# Minibinder variants against a PilZ domain-containing protein

Target, a bacterial PilZ domain-containing protein: MISLRKSRYRGRVIVGPTHHLLRANRTKSHVGLGEKRRFRRFQAPQNAFALLRGPDGRLGQIIDISRGGLAFRYVGNGGQPKRSFQMDIFLANNGFRLEKVSFRTVSDFEVSKQGLANSVILRRRGVQFDELDQAHVSRLEYFIENYALGAVS

Starting binder: MKEILKELKKKAENMSDEEIFYVLMGRVDDYYKENGPSEEDIDDLVKLLMVVYRLIEERERRRRKQ

This is the structural model for those sequences.
């Protein structure tokens, strides 16, 4: 259908959705990191939780959070949740909730064993949020500004 | 969810706050492992966590009061 329209102009072309939607000049402002970490991370308060939605849903305690993602720890005895792609973020003390945040997993590893004979396996999962709509962005930024603790680097 | 709370209340006096949390996480995981939480279950889980957090907060207050 659209064969090679991209070579007509040096810059803006009426091209398909993936043309240069990812602006080249935007990527230059965030150099230096293979992780593409754009946002500072902050320590989460102790009462912050993530609930994974879906068939193998899990409750986790959020460790740190940023505009672009978070990490949480959870009990890994039942294996790693692999069929959850949305989570709820909430505080247990005041009713804050941010529901149905789409994410992808970027890391998941064992961090400790606890209990008698090391019977409880604790795991840490890092996630990146998928594209957030403006309502989600506003709620997430509110959470970070008002409830997150010190920066973790 | 009330059964999870009853279990935690019985055991909590001999547990650290961290132990309470991962017992809670483990019981929630066992409860949902085949089907995941429904919308109704999510609301109930949030309520359970609010109660557990208040329990932990009360324990911390008692331990810090000297």
């Amino acid at each position: 259908m659209i064969s090679l329209r991209k070579s007509r102009y040096r810059g803006r072309v009426i091209v398909g959705p993936t043309h240069h939607l990812l602006r080249a000049n935007r990527t230059k402002s965030h150099v230096g990191l293979g992780e593409k970490r754009r946002f500072r991370r902050f320590q989460a308060p102790q009462n912050a939780f993530a609930l994974l939605r879906g068939p193998d849903g899990r409750l986790g305690q959020i460790i740190d959070i940023s505009r672009g993602g978070l990490a949480f720890r959870y009990v890994g005895n039942g294996g790693q949740p692999k069929r959850s792609f949305q989570m709820d973020i909430f505080l247990a003390n005041n009713g804050f909730r941010l529901e149905k945040v789409s994410f992808r997993t970027v890391s998941d590893f064992e961090v400790s064993k606890q209990g008698l004979a090391n019977s409880v396996i604790l795991r840490r999962r890092g996630v990146q949020f998928d594209e957030l709509d403006q309502a989600h962005v506003s709620r997430l930024e509110y959470f970070i500004e008002n409830y997150a603790l010190g920066a973790v680097s | 969810m009330k059964e999870i709370l009853k279990e935690l209340k019985k055991k909590a006096e001999n547990m650290s706050d961290e132990e309470i949390f991962y017992v809670l996480m483990g019981r929630v995981d066992d409860y949902y492992k085949e089907n995941g939480p429904s919308e109704e279950d999510i609301d109930d889980l949030v309520k359970l966590l609010m109660v557990v957090y208040r329990l932990i907060e009360e324990r911390e207050r008692r331990r810090r009061k000297q």

All complex structures and all effects on binding described here were computed, not measured.

## 1. Y53→P

On the predictions, Y53→P was a loss for binding relative to the template (the best design so far, here the starting binder). Binder Y53, in helix 3, had rested against target N47, A92 and N93, whereas the proline variant could not be placed reliably on the target. Proline lacks a backbone NH and probably disturbed the helix as well as removing the ring.

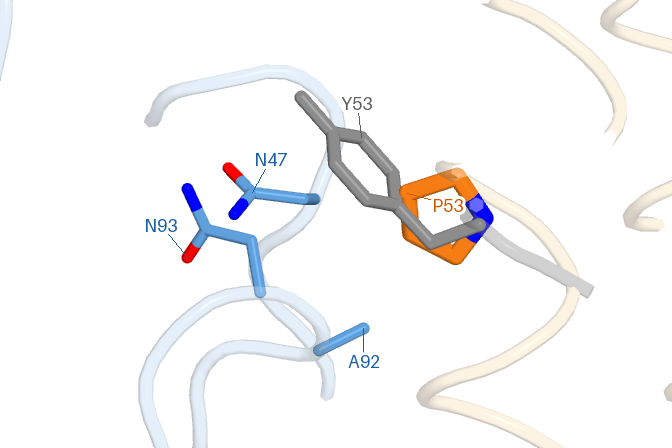
Y53→P overlaid on the template's pose, with the old side chain gray, the new one orange and target N47, A92 and N93 blue. The close-ups each come from a single predicted structure, whose polar contacts are dashed; the description keeps to bonds found in a majority of the models.

## 2. L45→Y/V46→S

Variant L45→Y/V46→S led to a predicted affinity loss. In binder helix 3, L45 had contacted target L51 and L59, and V46 had met target F90. No dependable binding mode emerged for the variant. A bulky phenol and a small hydroxyl may both be poor partners for this hydrophobic patch, but their effects were not separated.

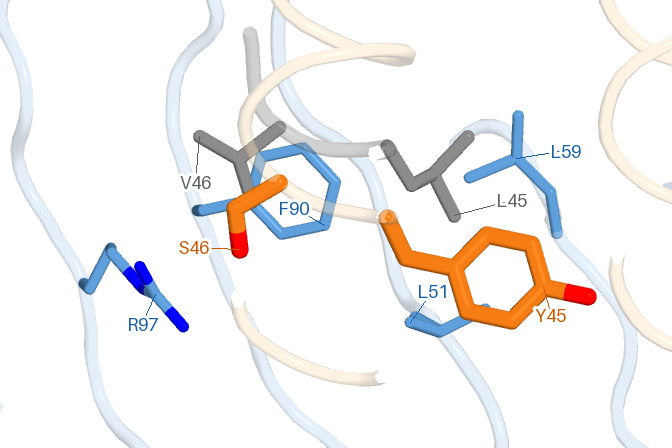
L45→Y/V46→S overlaid on the template's pose, with target L51, L59, F90 and R97.

## 3. G36→S

The short version for G36→S: likely no change in predicted binding. This binder loop glycine had only grazed target G54 and P55, and serine made no lasting contact, consistent with a peripheral position. Elsewhere, binder F21 and M25 lost contact with target Q61 and Y74, respectively, at no evident cost. The template was kept.

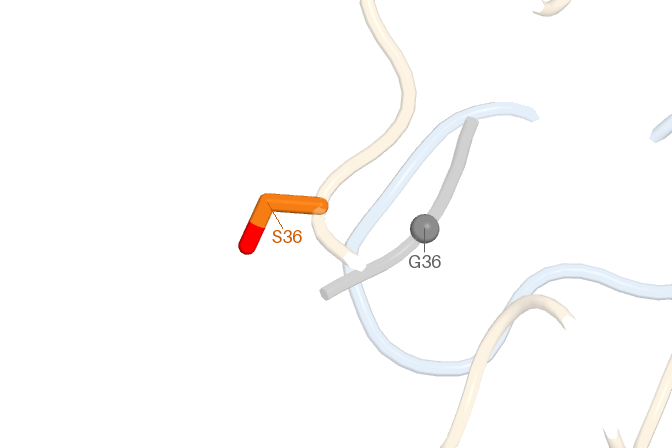
G36→S with the template overlaid on the variant's pose and no target residue near enough to draw.

## 4. L49→F

L49→F likely made the binder neither tighter nor looser than the template, as modelled. The new helix 3 ring touched the same target residues as leucine: F49, L59 and F90. Binder M50 gained target N94, while helix 2 shed some packing. The site appeared to accept either hydrophobic side chain, and leucine stayed.

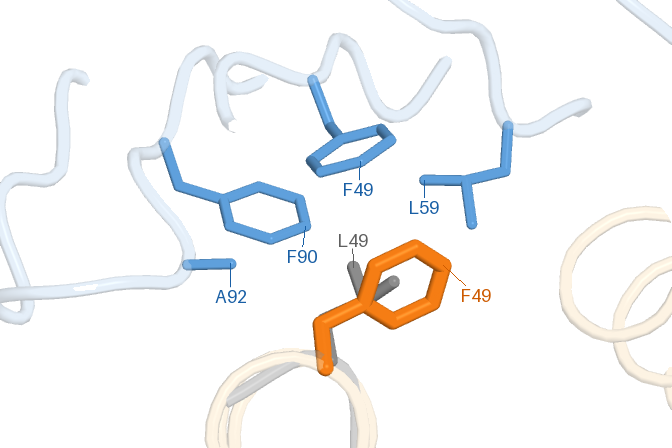
Binder L49→F beside target F49, L59, F90 and A92.

## 5. E18→S/Y32→V

The E18→S/Y32→V variant's affinity was estimated to be lower than the template's. In binder helix 2, E18 had formed a salt bridge with target R73, while Y32 had brushed target P55 and G57. The variant's placement was uncertain. Serine may be too short to reach the arginine, though valine, a poor helix former, could also have contributed.

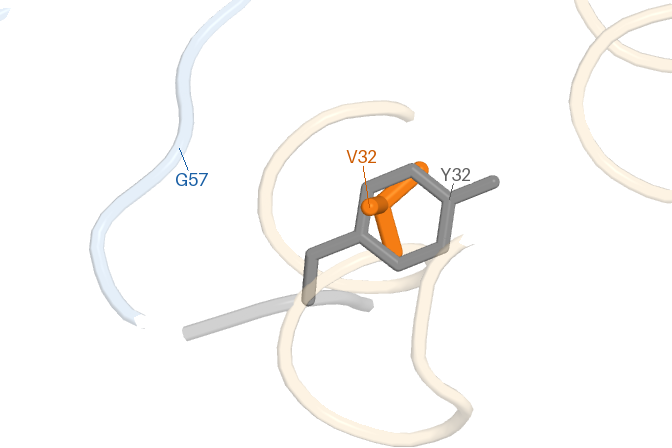
The Y32→V mutation of this pair, with target G57.

## 6. F21→T/V46→G

As computed, F21→T/V46→G was a loss for binding. Binder F21 in helix 2 had lain against target F49 and Q61, and binder V46 in helix 3 against target F90. With both shrunk, the prediction did not settle on a complex. Lost hydrophobic surface was a plausible cause, although neither mutation could be singled out.

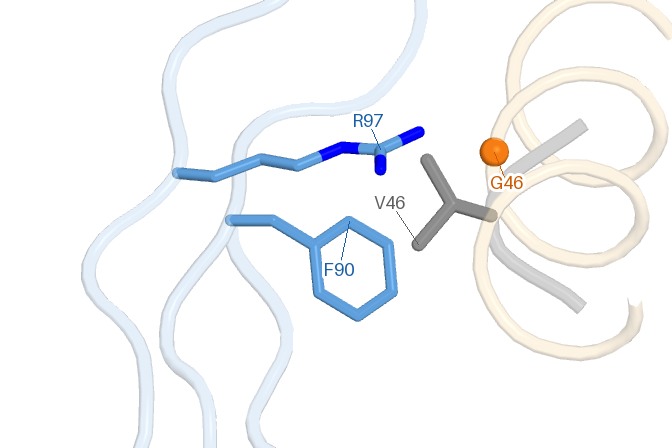
The V46→G mutation of this pair, with target F90 and R97.

## 7. E18→A

Variant E18→A gave a predicted drop in affinity. Alanine could not continue the salt bridge from binder position 18 to target R73, and no trustworthy pose was found. Because this mutation came alone, it suggested more directly that the arginine needed a polar partner.

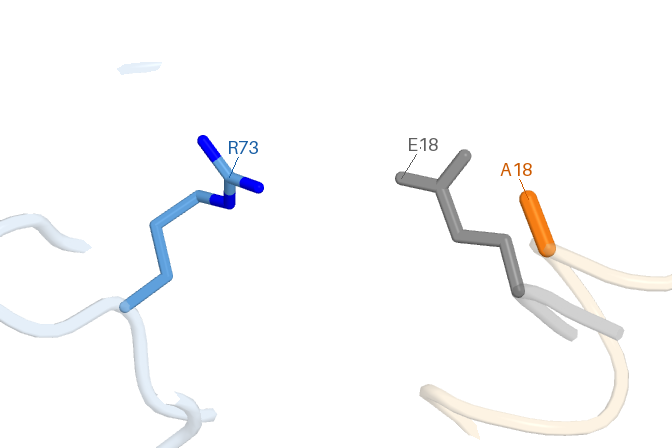
E18→A next to target R73.

## 8. F21→Q

The short version for F21→Q: worse binding was expected. The binder ring that had covered target F49 and Q61 became a flexible amide, and the complex was left poorly defined. Together with the earlier threonine variant, this suggested that a polar side chain was a poor substitute against the target's phenylalanine.

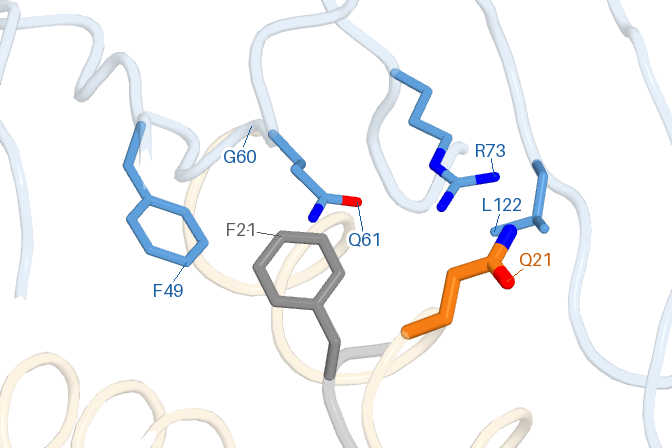
F21→Q overlaid on the template's pose, with target F49, G60, Q61, R73 and L122.

## 9. Y22→I

Y22→I was predicted to make the binder much tighter than the template. The helix 2 tyrosine had spanned target Q114, V120 and L122, whereas isoleucine kept only L122. Binder M25 traded target Y74 and V75 for Q61, which binder F21 no longer touched. A compact aliphatic group may fit the target leucine better, but the contacts alone did not explain so large a gain. This variant became the template.

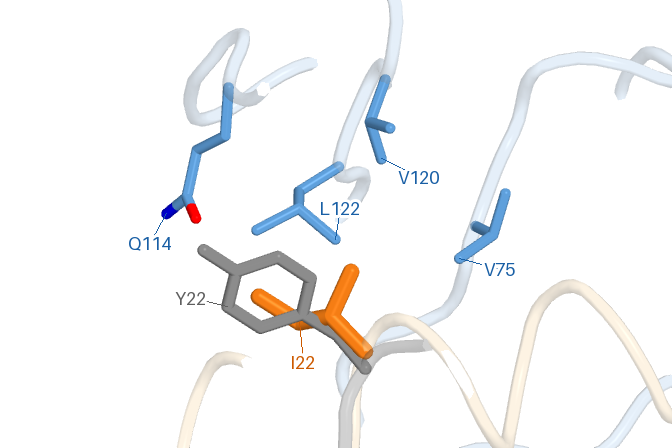
Y22→I with the earlier binder overlaid on the new pose, beside target V75, Q114, V120 and L122.

## 10. M25→Y

The M25→Y variant's affinity was estimated to be far below the template's. Binder M25, in helix 2, had lain along the target strand at L59, G60 and Q61. The tyrosine variant had no convincing docked arrangement. Flexible methionine can mould itself to a strand, and a rigid, larger ring probably did not fit there.

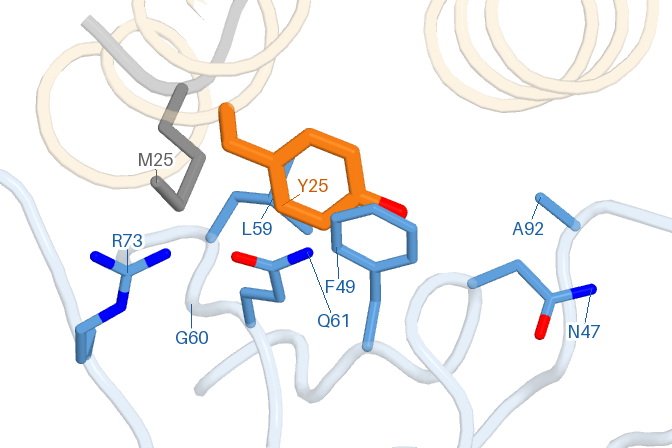
M25→Y overlaid on the template's pose, with target residues including F49, L59, G60 and Q61.

## 11. Y53→N

By the predictions, Y53→N was a large gain for binding. In the template, this helix 3 tyrosine had touched target I2, N47 and N93. Asparagine hydrogen-bonded to target N47 and sat against A92 and N93. The pose shifted, bringing binder L24, Y32 and P37 onto target L59, R58 and P55, respectively, while binder M50 left target A92. A short amide seemed to suit these asparagine-bearing loops better than a large ring. The template now carried I22 and N53.

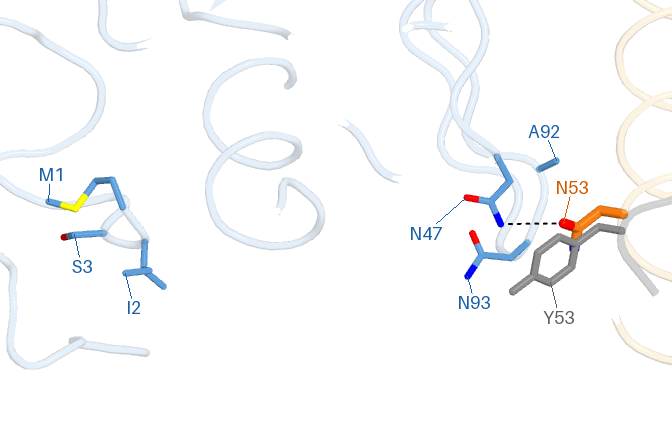
Y53→N with target residues including I2, N47, A92 and N93.

## 12. K47→D

Variant K47→D showed a predicted affinity loss. Neither lysine nor aspartate at this binder helix 3 position held a contact with the target, so the contacts offered no explanation.

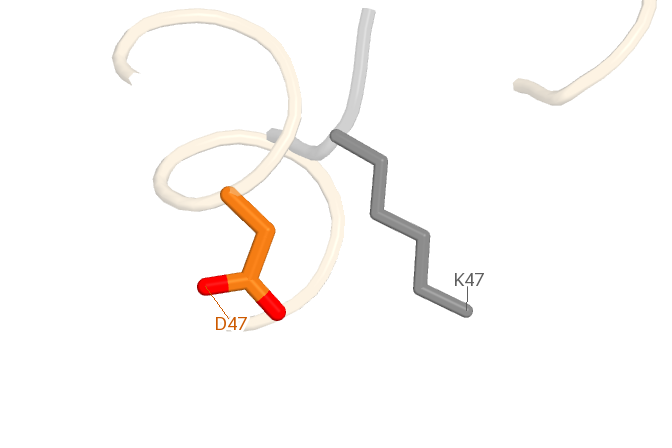
K47→D, with no target residue close enough to be shown.

## 13. M50→D

The short version for M50→D: likely much worse binding, by prediction. Binder M50 in helix 3 had leaned on target F90. Aspartate instead touched target A92 and N93 and hydrogen-bonded to the N93 backbone. Other hydrogen bonds appeared, but binder L24, M25 and Y32 each lost some packing. The new polar contacts apparently could not repay the cost of replacing a hydrophobic group with a charge near the target's aromatic ring.

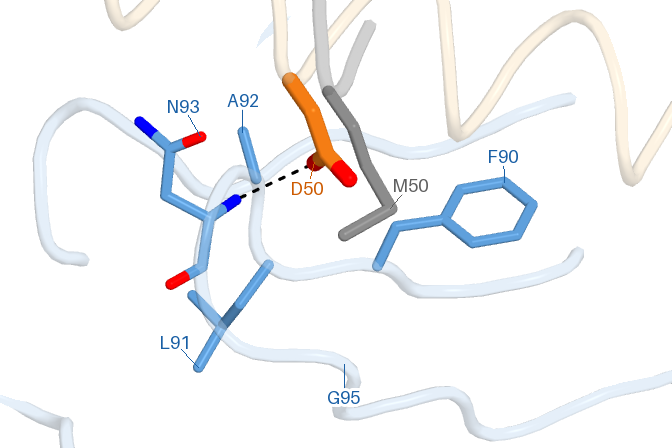
M50→D beside target F90, L91, A92, N93 and G95.

## 14. E39→W/N53→Y

E39→W/N53→Y made the binder, as modelled, far looser than the template. These helix 3 mutations removed both the carboxylate paired with target R53 and the amide bonded to target N47, and no reliable pose remained. Restoring tyrosine undid an earlier large gain, so the tryptophan's own effect could not be judged.

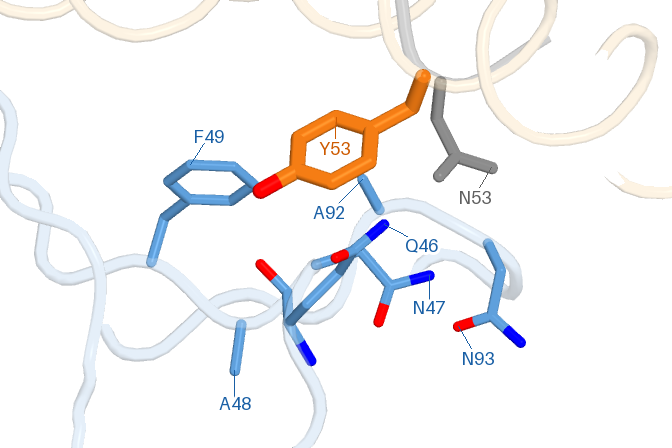
The N53→Y mutation overlaid on the template's pose, with target residues including N47, F49, A92 and N93.

## 15. I56→L

The I56→L variant's estimated affinity fell below the template's. Neither isomer at this binder helix 3 position engaged the target steadily. Binder M50 gained target A92, but binder L24 lost target L59, and binder Y32 lost target G57 and R58. The effect was presumably indirect, through the seating of the helices.

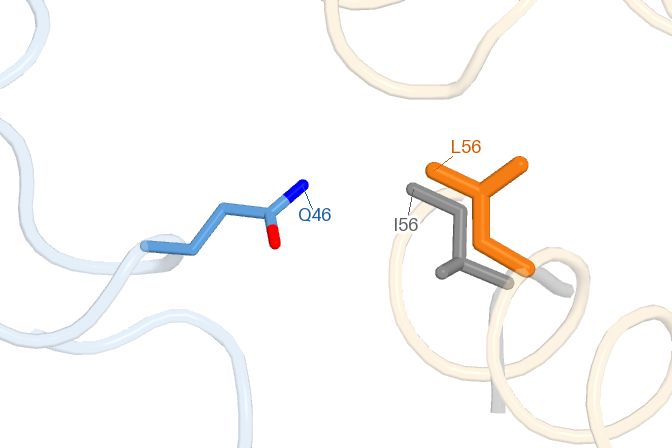
I56→L near target Q46.

## 16. E18→I

Going by the models, E18→I was a large loss for binding. The binder's salt bridge to target R73 disappeared, and isoleucine found no stable partner. The binder shifted: its P37 and M50 reached target L51 and A92, respectively, while helix 2 lost contacts with target G57, R58 and L59. As with alanine, a nonpolar group seemed unable to hold this end of the helix against the arginine.

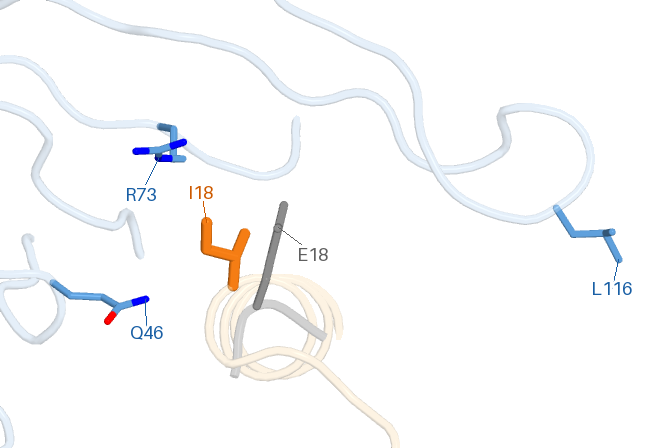
E18→I with target Q46, R73 and L116.

## 17. E18→N/P37→M

Variant E18→N/P37→M brought a predicted affinity gain. Binder N18 replaced the salt bridge to target R73 with a hydrogen bond. In the binder loop, P37 had rested on target P55, whereas methionine only skimmed target L51. Binder F21 regained target Q61, binder D29 bonded to the target L59 backbone, and binder Y32 moved from target R58 to L51, although binder L24 and I42 lost some packing.

Neither mutation could be credited alone, but the result suggested that a neutral polar partner could satisfy the arginine. Both were carried into the template.

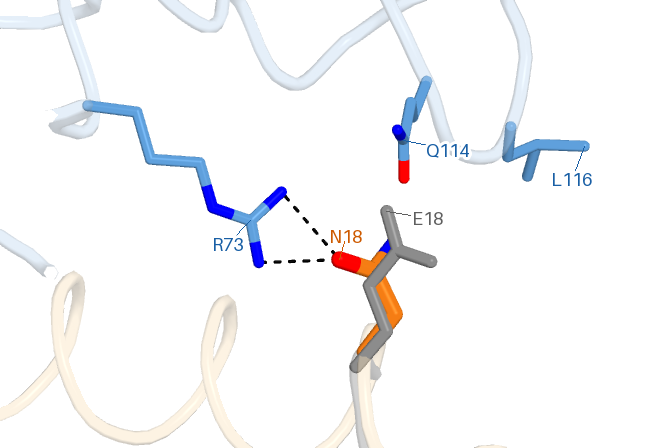
The E18→N mutation of this pair, with target R73, Q114 and L116.

## 18. V46→G

The short version for V46→G: much worse binding was predicted. Binder V46 had nestled against target F90 and R97, whereas glycine made only glancing contact with target A92 and N93. Binder L49 also lost target F90, and binder Y32 lost its hydrogen bond to the target L52 backbone. Valine probably supplied hydrophobic cover that neither glycine nor the earlier serine could provide.

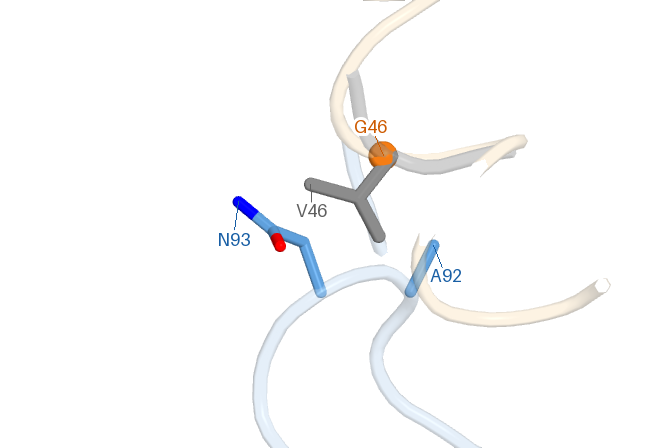
V46→G with the template overlaid on the variant's pose, beside target A92 and N93.

## 19. K47→D

K47→D was expected to leave the binder neither tighter nor looser than the current template. Binder position 47 again stayed clear of lasting target contact. The same mutation had been unfavorable on an earlier template, a difference the contacts did not explain. Lysine was retained.

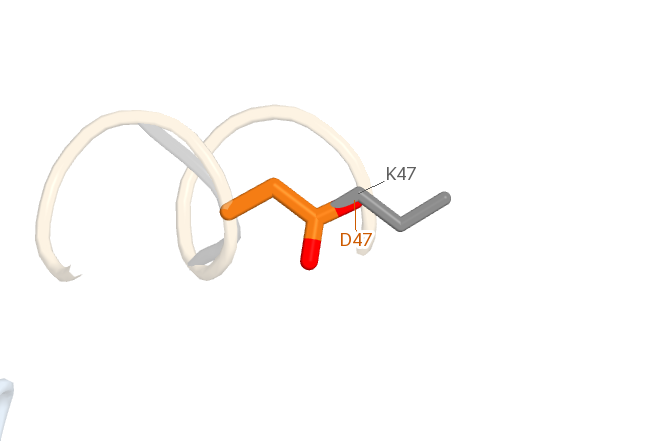
K47→D on the current template, with no target residue within drawing range.

## Final design and what the target favors

The best design was variant 17, which carried E18→N/Y22→I/P37→M/Y53→N. It had a confidently modelled interface and was predicted to bind far better than the starting binder.

Final binder: MKEILKELKKKAENMSDNEIFIVLMGRVDDYYKENGMSEEDIDDLVKLLMVVNRLIEERERRRRKQ

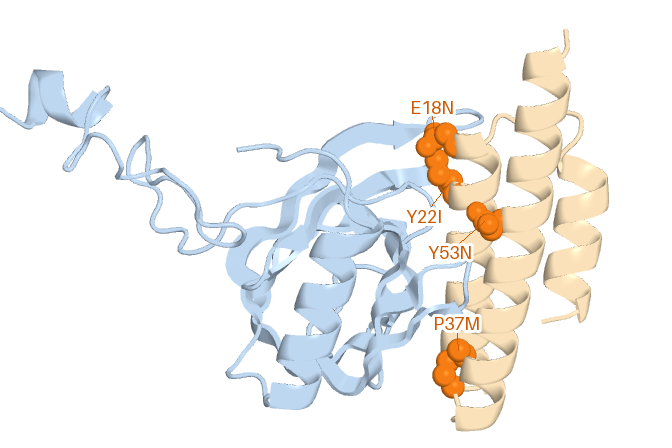
The final complex, with the target pale blue, the binder pale orange and side chains that differ from the start as orange spheres.

The predictions favored a hydrophobic face on binder helices 2 and 3, laid over target F49, L51, L59 and F90. On the binder, this meant an aromatic ring at 21, flexible methionine at 25, valine at 46, leucine or phenylalanine at 49, and methionine rather than an acid at 50. Binder L24, V28, I42 and L45 completed the face but were never mutated singly. At binder position 22, compact isoleucine against target L122 was strongly preferred to tyrosine.

Around that core, the predictions favored polar groups that reached a partner: asparagine or glutamate at binder 18 for target R73, and asparagine at binder 53 for target N47. Binder E39 and D43 kept salt bridges to target R53 and R97, respectively, and binder D29 and Y32 hydrogen-bonded to the target backbone, though their individual worth was untested.

The predictions argued against shrinking core side chains or making them polar, and against nonpolar residues at binder 18, tyrosine at 25, and proline or tyrosine at 53. Extra contacts were a poor guide by themselves: Y22→I improved predicted binding while touching less of the target, and M50→D worsened it despite new hydrogen bonds.